User: What is the target, and where does the nanobody sit on it?

Target: MQDVWSEALRHLGGPTAAGPGGVAEAVRRGLPHDAVDRLERDGFTAAELDRLVLPARTYRHRRQRDEALTPAESERALRVAMIAALAEDTFGTAEKAHRWLRRPLARFDGRTPLDMLDTEIGGRAVEDLLHAIGHGLLA

Starting nanobody: QVQLQESGGGLVQPGGSLRLSCAASGSISSFTLLGWYRQPPGKQREWVATINSAGYTNYADSVKGRFAISRDNAKNTVYLQMNDLKPEDTAVYYCNAESVDEDSWGQGTQVTVSS

This is the structural model for those sequences.
């Protein structure tokens, strides 16, 4: 758990963090705005990130003014990165993870796992599902 | 796409037991998650239980301790043992098989718990 959040933070261009306090402090300071570009390179579309992290016009403003993401935007970006990493770990490849993230599931009333990430509760539901799938598989 | 067929539903009195079966047309060993869902009358479908490819199980709070999911890979069958049945367990029960590329569902079997 500690390594997953710290690694997601580093992946998004945040600082190297020791412990949960370090990750929380990085979020409070705000992630660099290029965290959004890093998520796009991971395979998330601009439309997805507009909905999940911050509106596209707000991102253009942050980039033009070289401003960090707000704490709320940073938490949402970090949630997407963490869930993507957990899915890749669960299914073995980024390609399988990204296919799964976009598949409608009946347990989510036809929403995709990616759709669920627009709320904290939805993110926890996806995390719990990935743990249910993956528990015991890496032994 | 694998075909799933549920059986074992029926009318049972409160406190009774039923065992649901879900027969798959092909191997279930390749699915990452197998599960049971139910749709009570007039309500949305809800999750009941899942079992992963390693045999780890998870249950909705409303059925913990009363229901048990299991799998038999040799018979390509998933089971739901339902004990101490209550009227609120009345629903159509659906079997689900999920992989990265597939989310397959059975047609459902009716369970009615009534005096």
């Amino acid at each position: 758990m500690q390594d997953v959040w710290s690694e997601a933070l580093r992946h998004l261009g945040g600082p190297t963090a020791a412990g949960p306090g370090g990750v929380a402090e990085a979020v409070r300071r705000g992630l660099p705005h290029d965290a959004v570009d890093r998520l796009e390179r991971d395979g998330f579309t601009a439309a997805e990130l507009d909905r999940l992290v911050l509106p596209a016009r707000t991102y253009r403003h942050r980039r033009q003014r070289d401003e960090a993401l707000t704490p709320a935007e940073s938490e949402r970006a970090l949630r997407v990165a963490m869930i993507a990493a957990l899915a890749e770990d669960t299914f073995g490849t980024a390609e399988k993870a990204h296919r799964w993230l976009r598949r409608p599931l009946a347990r989510f009333d036809g929403r995709t796992p990616l759709d669920m990430l627009d709320t904290e509760i939805g993110g926890r539901a996806v995390e719990d599902l990935l743990h249910a799938i993956g528990h015991g598989l890496l032994a | 796409q694998v075909q799933l067929q549920e059986s074992g539903g029926g009318l049972v009195q409160p406190g009774g037991s039923l065992r649901l079966s879900c027969a798959a047309s092909g191997s279930i060993s390749s699915f990452t998650l197998l599960g049971w869902y139910r749709q009570p009358p007039g309500k949305q479908r809800e999750w009941v239980a899942t079992i992963n490819s390693a045999g780890y199980t998870n249950y909705a709070d409303s059925v913990k301790g009363r229901f048990a999911i299991s799998r038999d890979n040799a018979k390509n069958t998933v089971y739901l043992q339902m004990n101490d049945l209550k009227p609120e367990d009345t629903a159509v029960y659906y079997c689900n098989a999920e992989s990265v590329d597939e989310d397959s569902w059975g047609q459902g079997t009716q369970v009615t718990v009534s005096s």

Advisor: It is a putative antitoxin of the TIGR02293 family from Rhodospirillales. The site includes the helical residues F91, K96, R99, W100, A132 and I133, a loop spanning R103 to D109, and another at H135 to L137. Numbering runs sequentially along each chain, not by an antibody scheme. All structures and effects described here are computed, not measured.

User: Binder N52, in CDR2, lies against target I133 and hydrogen-bonds to the backbone of I133 and H135. What does N52I do?

Advisor: It is expected to reduce affinity sharply, and the design has no reliable placement on the target. Isoleucine is similar in size but lacks the amide, so lost hydrogen bonds are the likely cause. The starting design stays as the parent, the best so far.

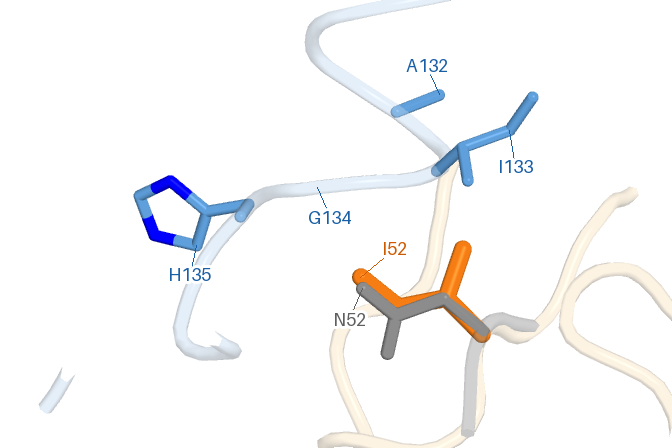
N52I is overlaid on the parent's pose near target I133 and H135, with the old side chain gray, the new one orange and target residues blue. In every panel, a dashed line is a polar contact in that particular model; the discussion ignores those that don't recur across predictions.

User: Binder Y56, also in CDR2, rests against target H135 and G136. How does Y56S fare?

Advisor: The modelled interaction gets much weaker, so the mutation is dropped. The binding mode becomes uncertain, probably because serine is too short to cover the surface under the ring.

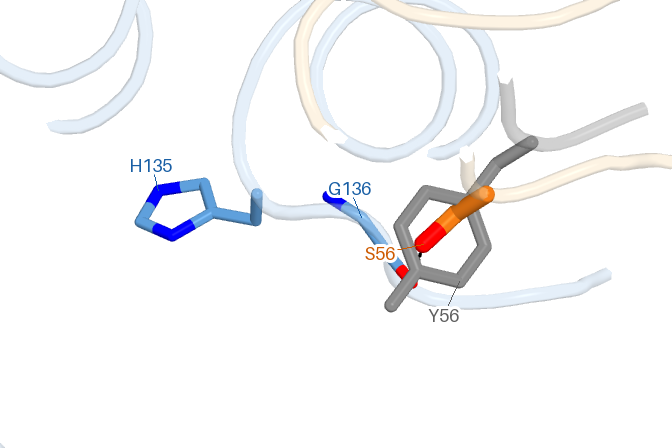
Y56S is shown beside target H135 and G136.

User: What if Y56R replaces that ring next to target H135 and G136?

Advisor: This too is expected to reduce affinity greatly, and the parent stays. No dependable pose emerges. Arginine has ample reach, which suggests that tyrosine's flat, uncharged ring matters more than length.

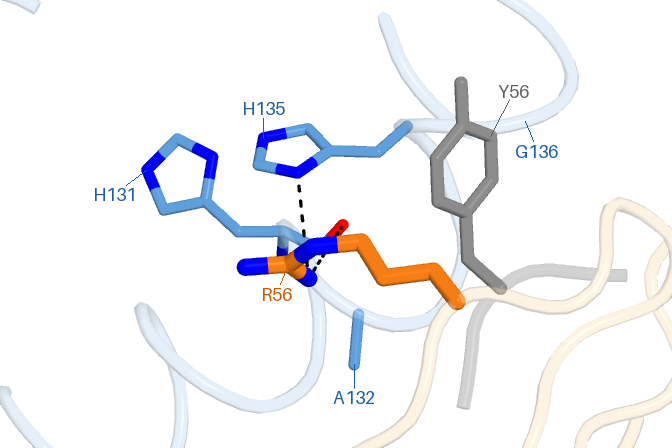
Y56R appears with target H131, A132, H135 and G136.

User: Binder A54 in CDR2 only grazes target H135, G136 and L137. What about A54S?

Advisor: The modelled interaction gets stronger, and this design becomes the parent. S54 hydrogen-bonds to the backbone of target H135. That bond plausibly outweighs two losses: binder Y56's contact with target G136, and binder E98's hydrogen bond to target W100.

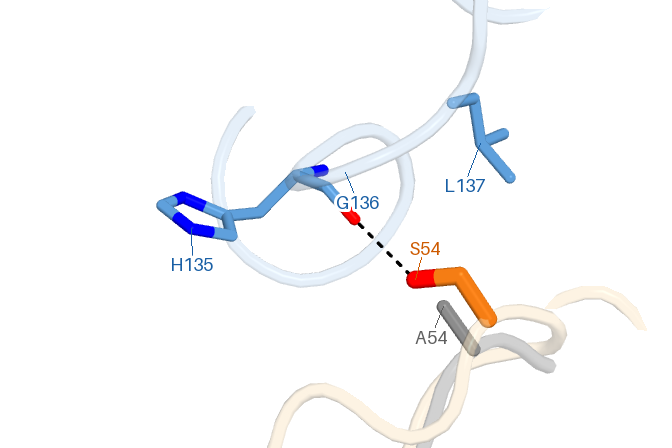
A54S is shown by target H135, G136 and L137.

User: Binder L33 in CDR1 now contacts target A132 and I133, while binder Y56 meets target H135. What happens with L33V+Y56L?

Advisor: The pair is expected to reduce affinity substantially and is discarded. The nanobody cannot be placed with confidence. Valine may fall short of the helix and leucine may be a poor substitute for the ring, but their effects cannot be separated.

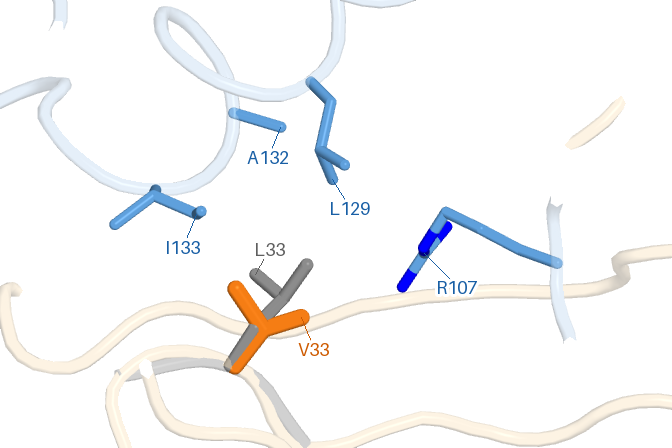
L33V is overlaid on the parent's pose among target R107, L129, A132 and I133.

User: Binder S99 in CDR3 lightly brushes target W100 and R103. How does S99W do?

Advisor: The modelled interaction becomes far weaker, so serine stays. There is no trustworthy pose to inspect, though the bulky indole may disturb how CDR3 lies.

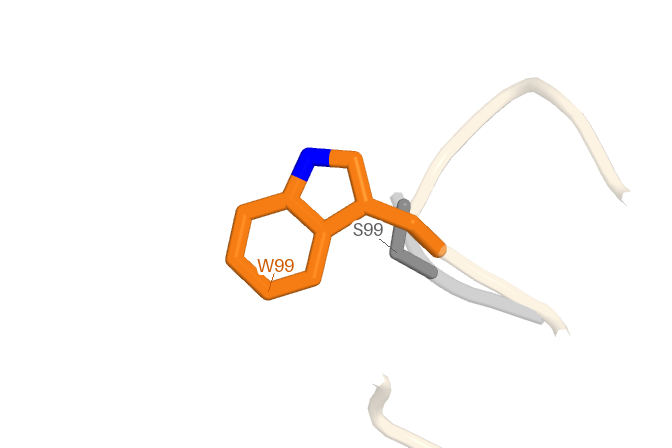
S99W is overlaid on the parent's pose, with no target residue near enough to draw.

User: In this parent, binder N52 touches target I133 and bonds to the backbone of A132, I133 and H135. What does N52F give?

Advisor: A much weaker modelled interaction, leaving the parent unchanged. The pose is again uncertain. Like isoleucine, phenylalanine has no side-chain group for hydrogen bonding, and hydrophobic bulk apparently cannot compensate.

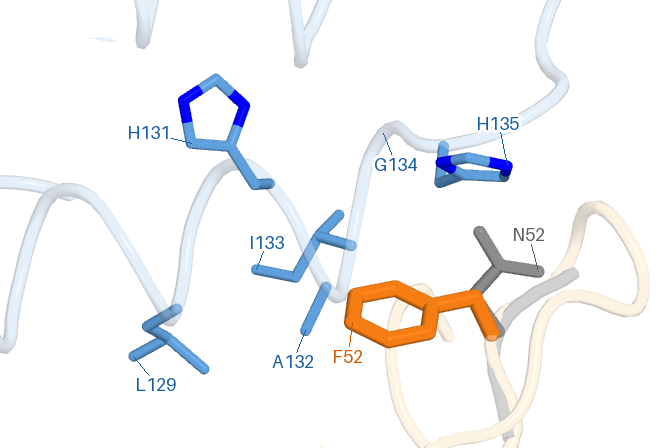
N52F is overlaid on the parent's pose near target A132, I133 and H135.

User: Binder D101 in CDR3 forms a salt bridge with target R99, and its backbone bonds to target R103. What about D101G?

Advisor: It is expected to reduce affinity severely and is not kept. The nanobody adopts a different pose, where G101 has no consistent partner. Losing the charge pair and loosening the loop could both contribute.

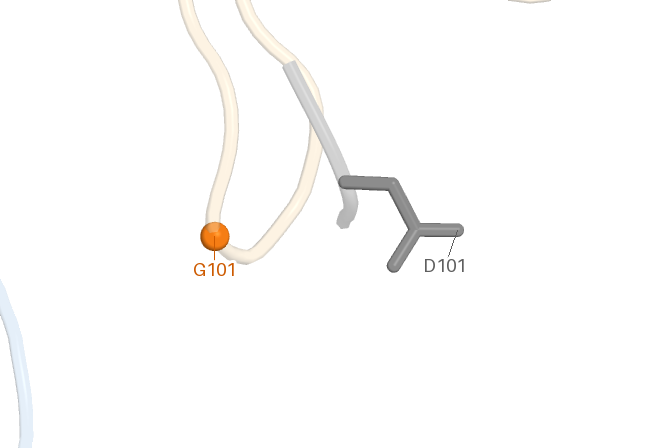
D101G is shown with the parent laid onto the new pose and no target residue close enough to draw.

User: Binder T50 in CDR2 has only marginal contact with target R107. What follows from T50K?

Advisor: The modelled interaction weakens greatly, so threonine remains. No convincing pose is found. A long, positive side chain near that arginine may bring both repulsion and crowding.

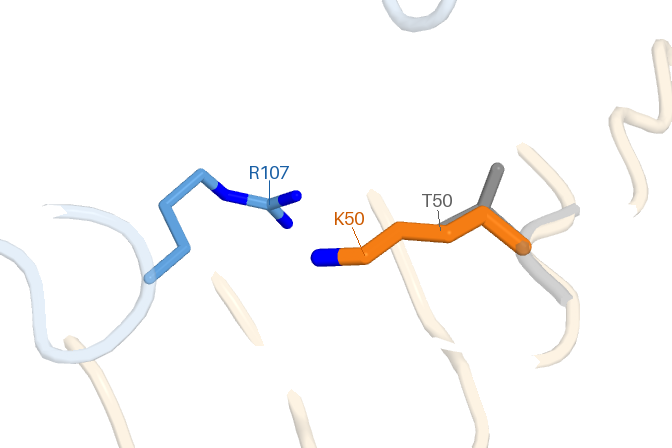
T50K is overlaid on the parent's pose beside target R107.

User: Binder N58 in CDR2 just skims target A132. How does N58T compare?

Advisor: It is expected to enhance affinity and joins A54S in the parent. T58 still hardly meets the target. Elsewhere, binder Y37, W47 and Y56 gain contact with target A106, R107 and A132, respectively. Binder T32 loses its packing with target I133, while target R107 loses a hydrogen bond from binder Y37 and a salt bridge from binder E98. The interface may settle differently, but these contacts do not clearly explain the gain.

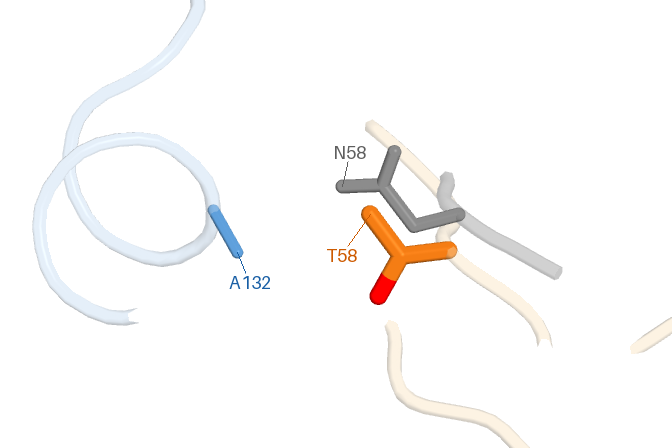
N58T is shown next to target A132.

User: Binder Y56 now lies against target A132 and H135. What does Y56R do in this parent?

Advisor: Once more the modelled interaction is far weaker, and tyrosine is retained. The placement is unreliable, again suggesting that a flexible, charged chain cannot replace the ring.

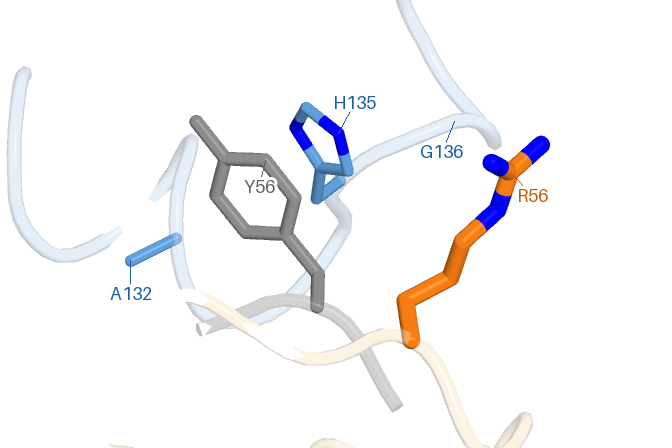
Y56R is drawn with target A132, H135 and G136.

User: Binder S54 bonds to the backbone of target H135 and touches G136. And S54G?

Advisor: Predicted affinity is about the same, so the parent keeps serine. G54 makes only faint contact with target L137. The hydrogen bond therefore seems dispensable; perhaps glycine's flexibility compensates, or alanine simply fits less well than either.

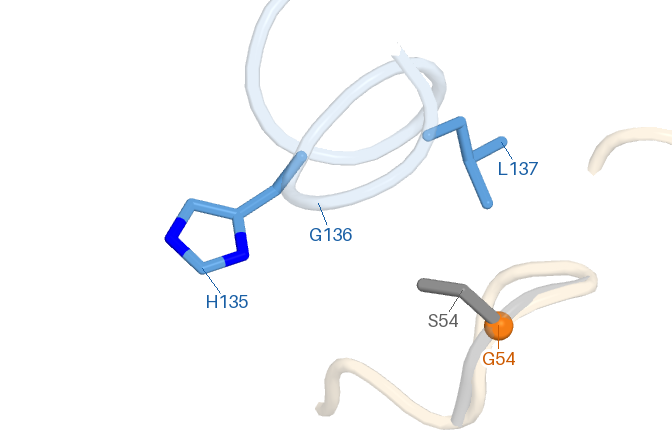
S54G appears beside target H135, G136 and L137.

User: Binder T32 in CDR1 scarcely reaches target F91 and I133, and the backbone of binder E102 in CDR3 bonds to target R103. What does T32I+E102K do?

Advisor: The modelled interaction gets stronger, and both mutations enter the parent. I32 nestles against target F91 and I133, while K102 only brushes target R103. Binder E98 and D103 gain salt bridges to that arginine, and binder V100 loses contact with target R99. Better hydrophobic cover and rearranged charge pairs are both plausible causes, and neither mutation can be credited alone.

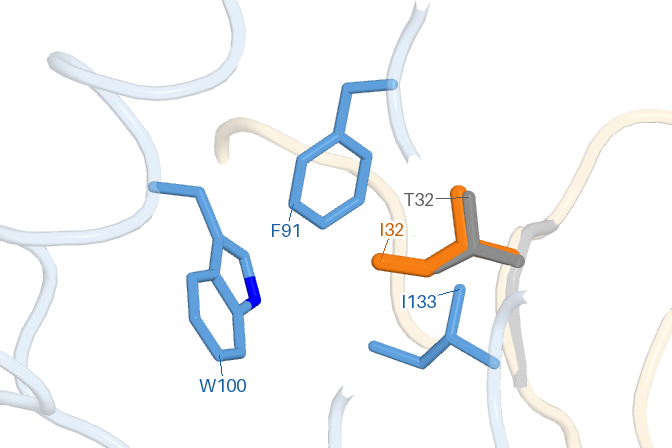
T32I is shown with target F91, W100 and I133.

User: Binder Y56 contacts target A132 and H135, and the backbone of binder S99 now bonds to target R103. What about Y56N+S99Y?

Advisor: This design is expected to reduce affinity, so the parent stands. Y99 keeps the backbone bond, but N56 has no lasting contact, and binder N52 loses its bond to target H135. That points toward a loosened CDR2, although the pairing leaves the cause open.

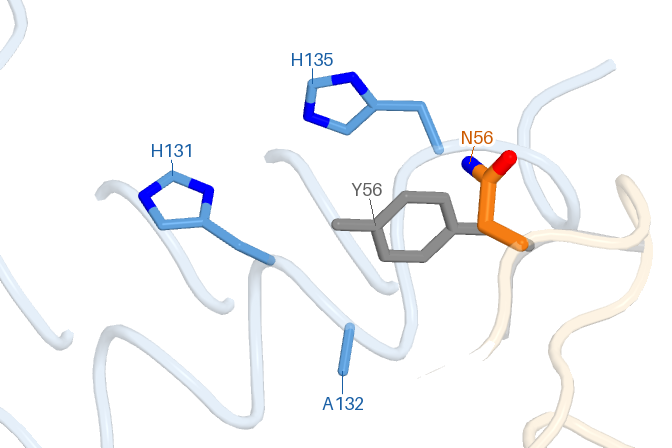
Y56N is drawn near target H131, A132 and H135.

User: Binder N52 bonds to the backbone of target A132, I133 and H135, and binder D103 in CDR3 pairs with target R103. How does N52S+D103G fare?

Advisor: The modelled interaction gets much weaker, and neither mutation is kept. S52 bonds only to the backbone of target A132, and G103 hardly meets target R103. Backbone bonds to that arginine appear at binder D101 and K102 and vanish at V100, while binder L33 gains contact with target L129. These shifts probably cannot offset losing the amide, the salt bridge or both.

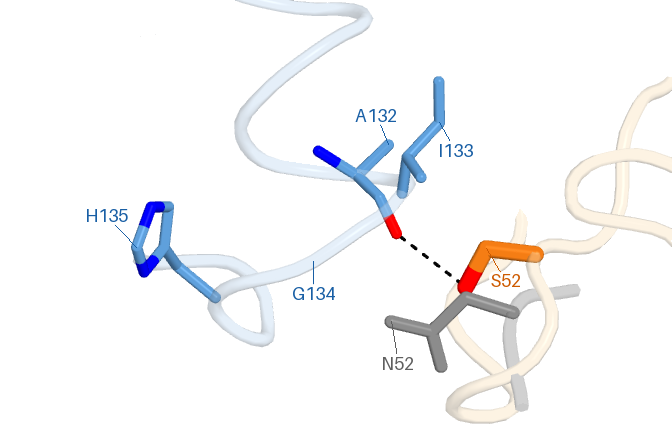
N52S is shown with target A132, I133, G134 and H135.

User: Which design is best overall?

Advisor: It is T32I+A54S+N58T+E102K, which is expected to enhance affinity greatly over the start and has a confidently predicted interface.

Its sequence: QVQLQESGGGLVQPGGSLRLSCAASGSISSFILLGWYRQPPGKQREWVATINSSGYTTYADSVKGRFAISRDNAKNTVYLQMNDLKPEDTAVYYCNAESVDKDSWGQGTQVTVSS

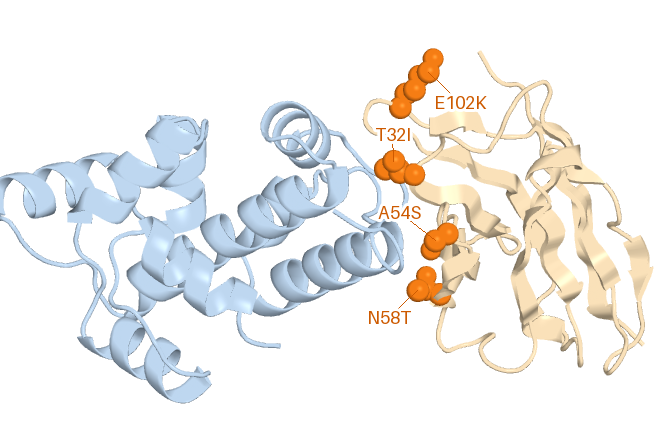
The final complex shows the target in pale blue and the binder in pale orange, with side chains that differ from the start as orange spheres.

User: What does this target want from a binder?

Advisor: Along target A132 to G136, the predictions favor asparagine at binder position 52 to bond with the backbone, tyrosine at 56 to cover the surface, and serine or glycine at 54. Threonine is preferred to asparagine at 58, for unclear reasons.

Hydrophobic binder residues I32, L33 and V100 cover the patch around target F91, W100 and I133. The binder's framework aromatics Y37, W47 and W105 meet target A106 and R107, though these aromatics are untested by mutation. Acidic CDR3 residues suit the arginines, with binder D101 pairing with target R99, and binder E98 and D103 with target R103.

The predictions argue against hydrophobic replacements at binder position 52, losing the ring at 56, lysine at 50, tryptophan at 99 and glycine at 101.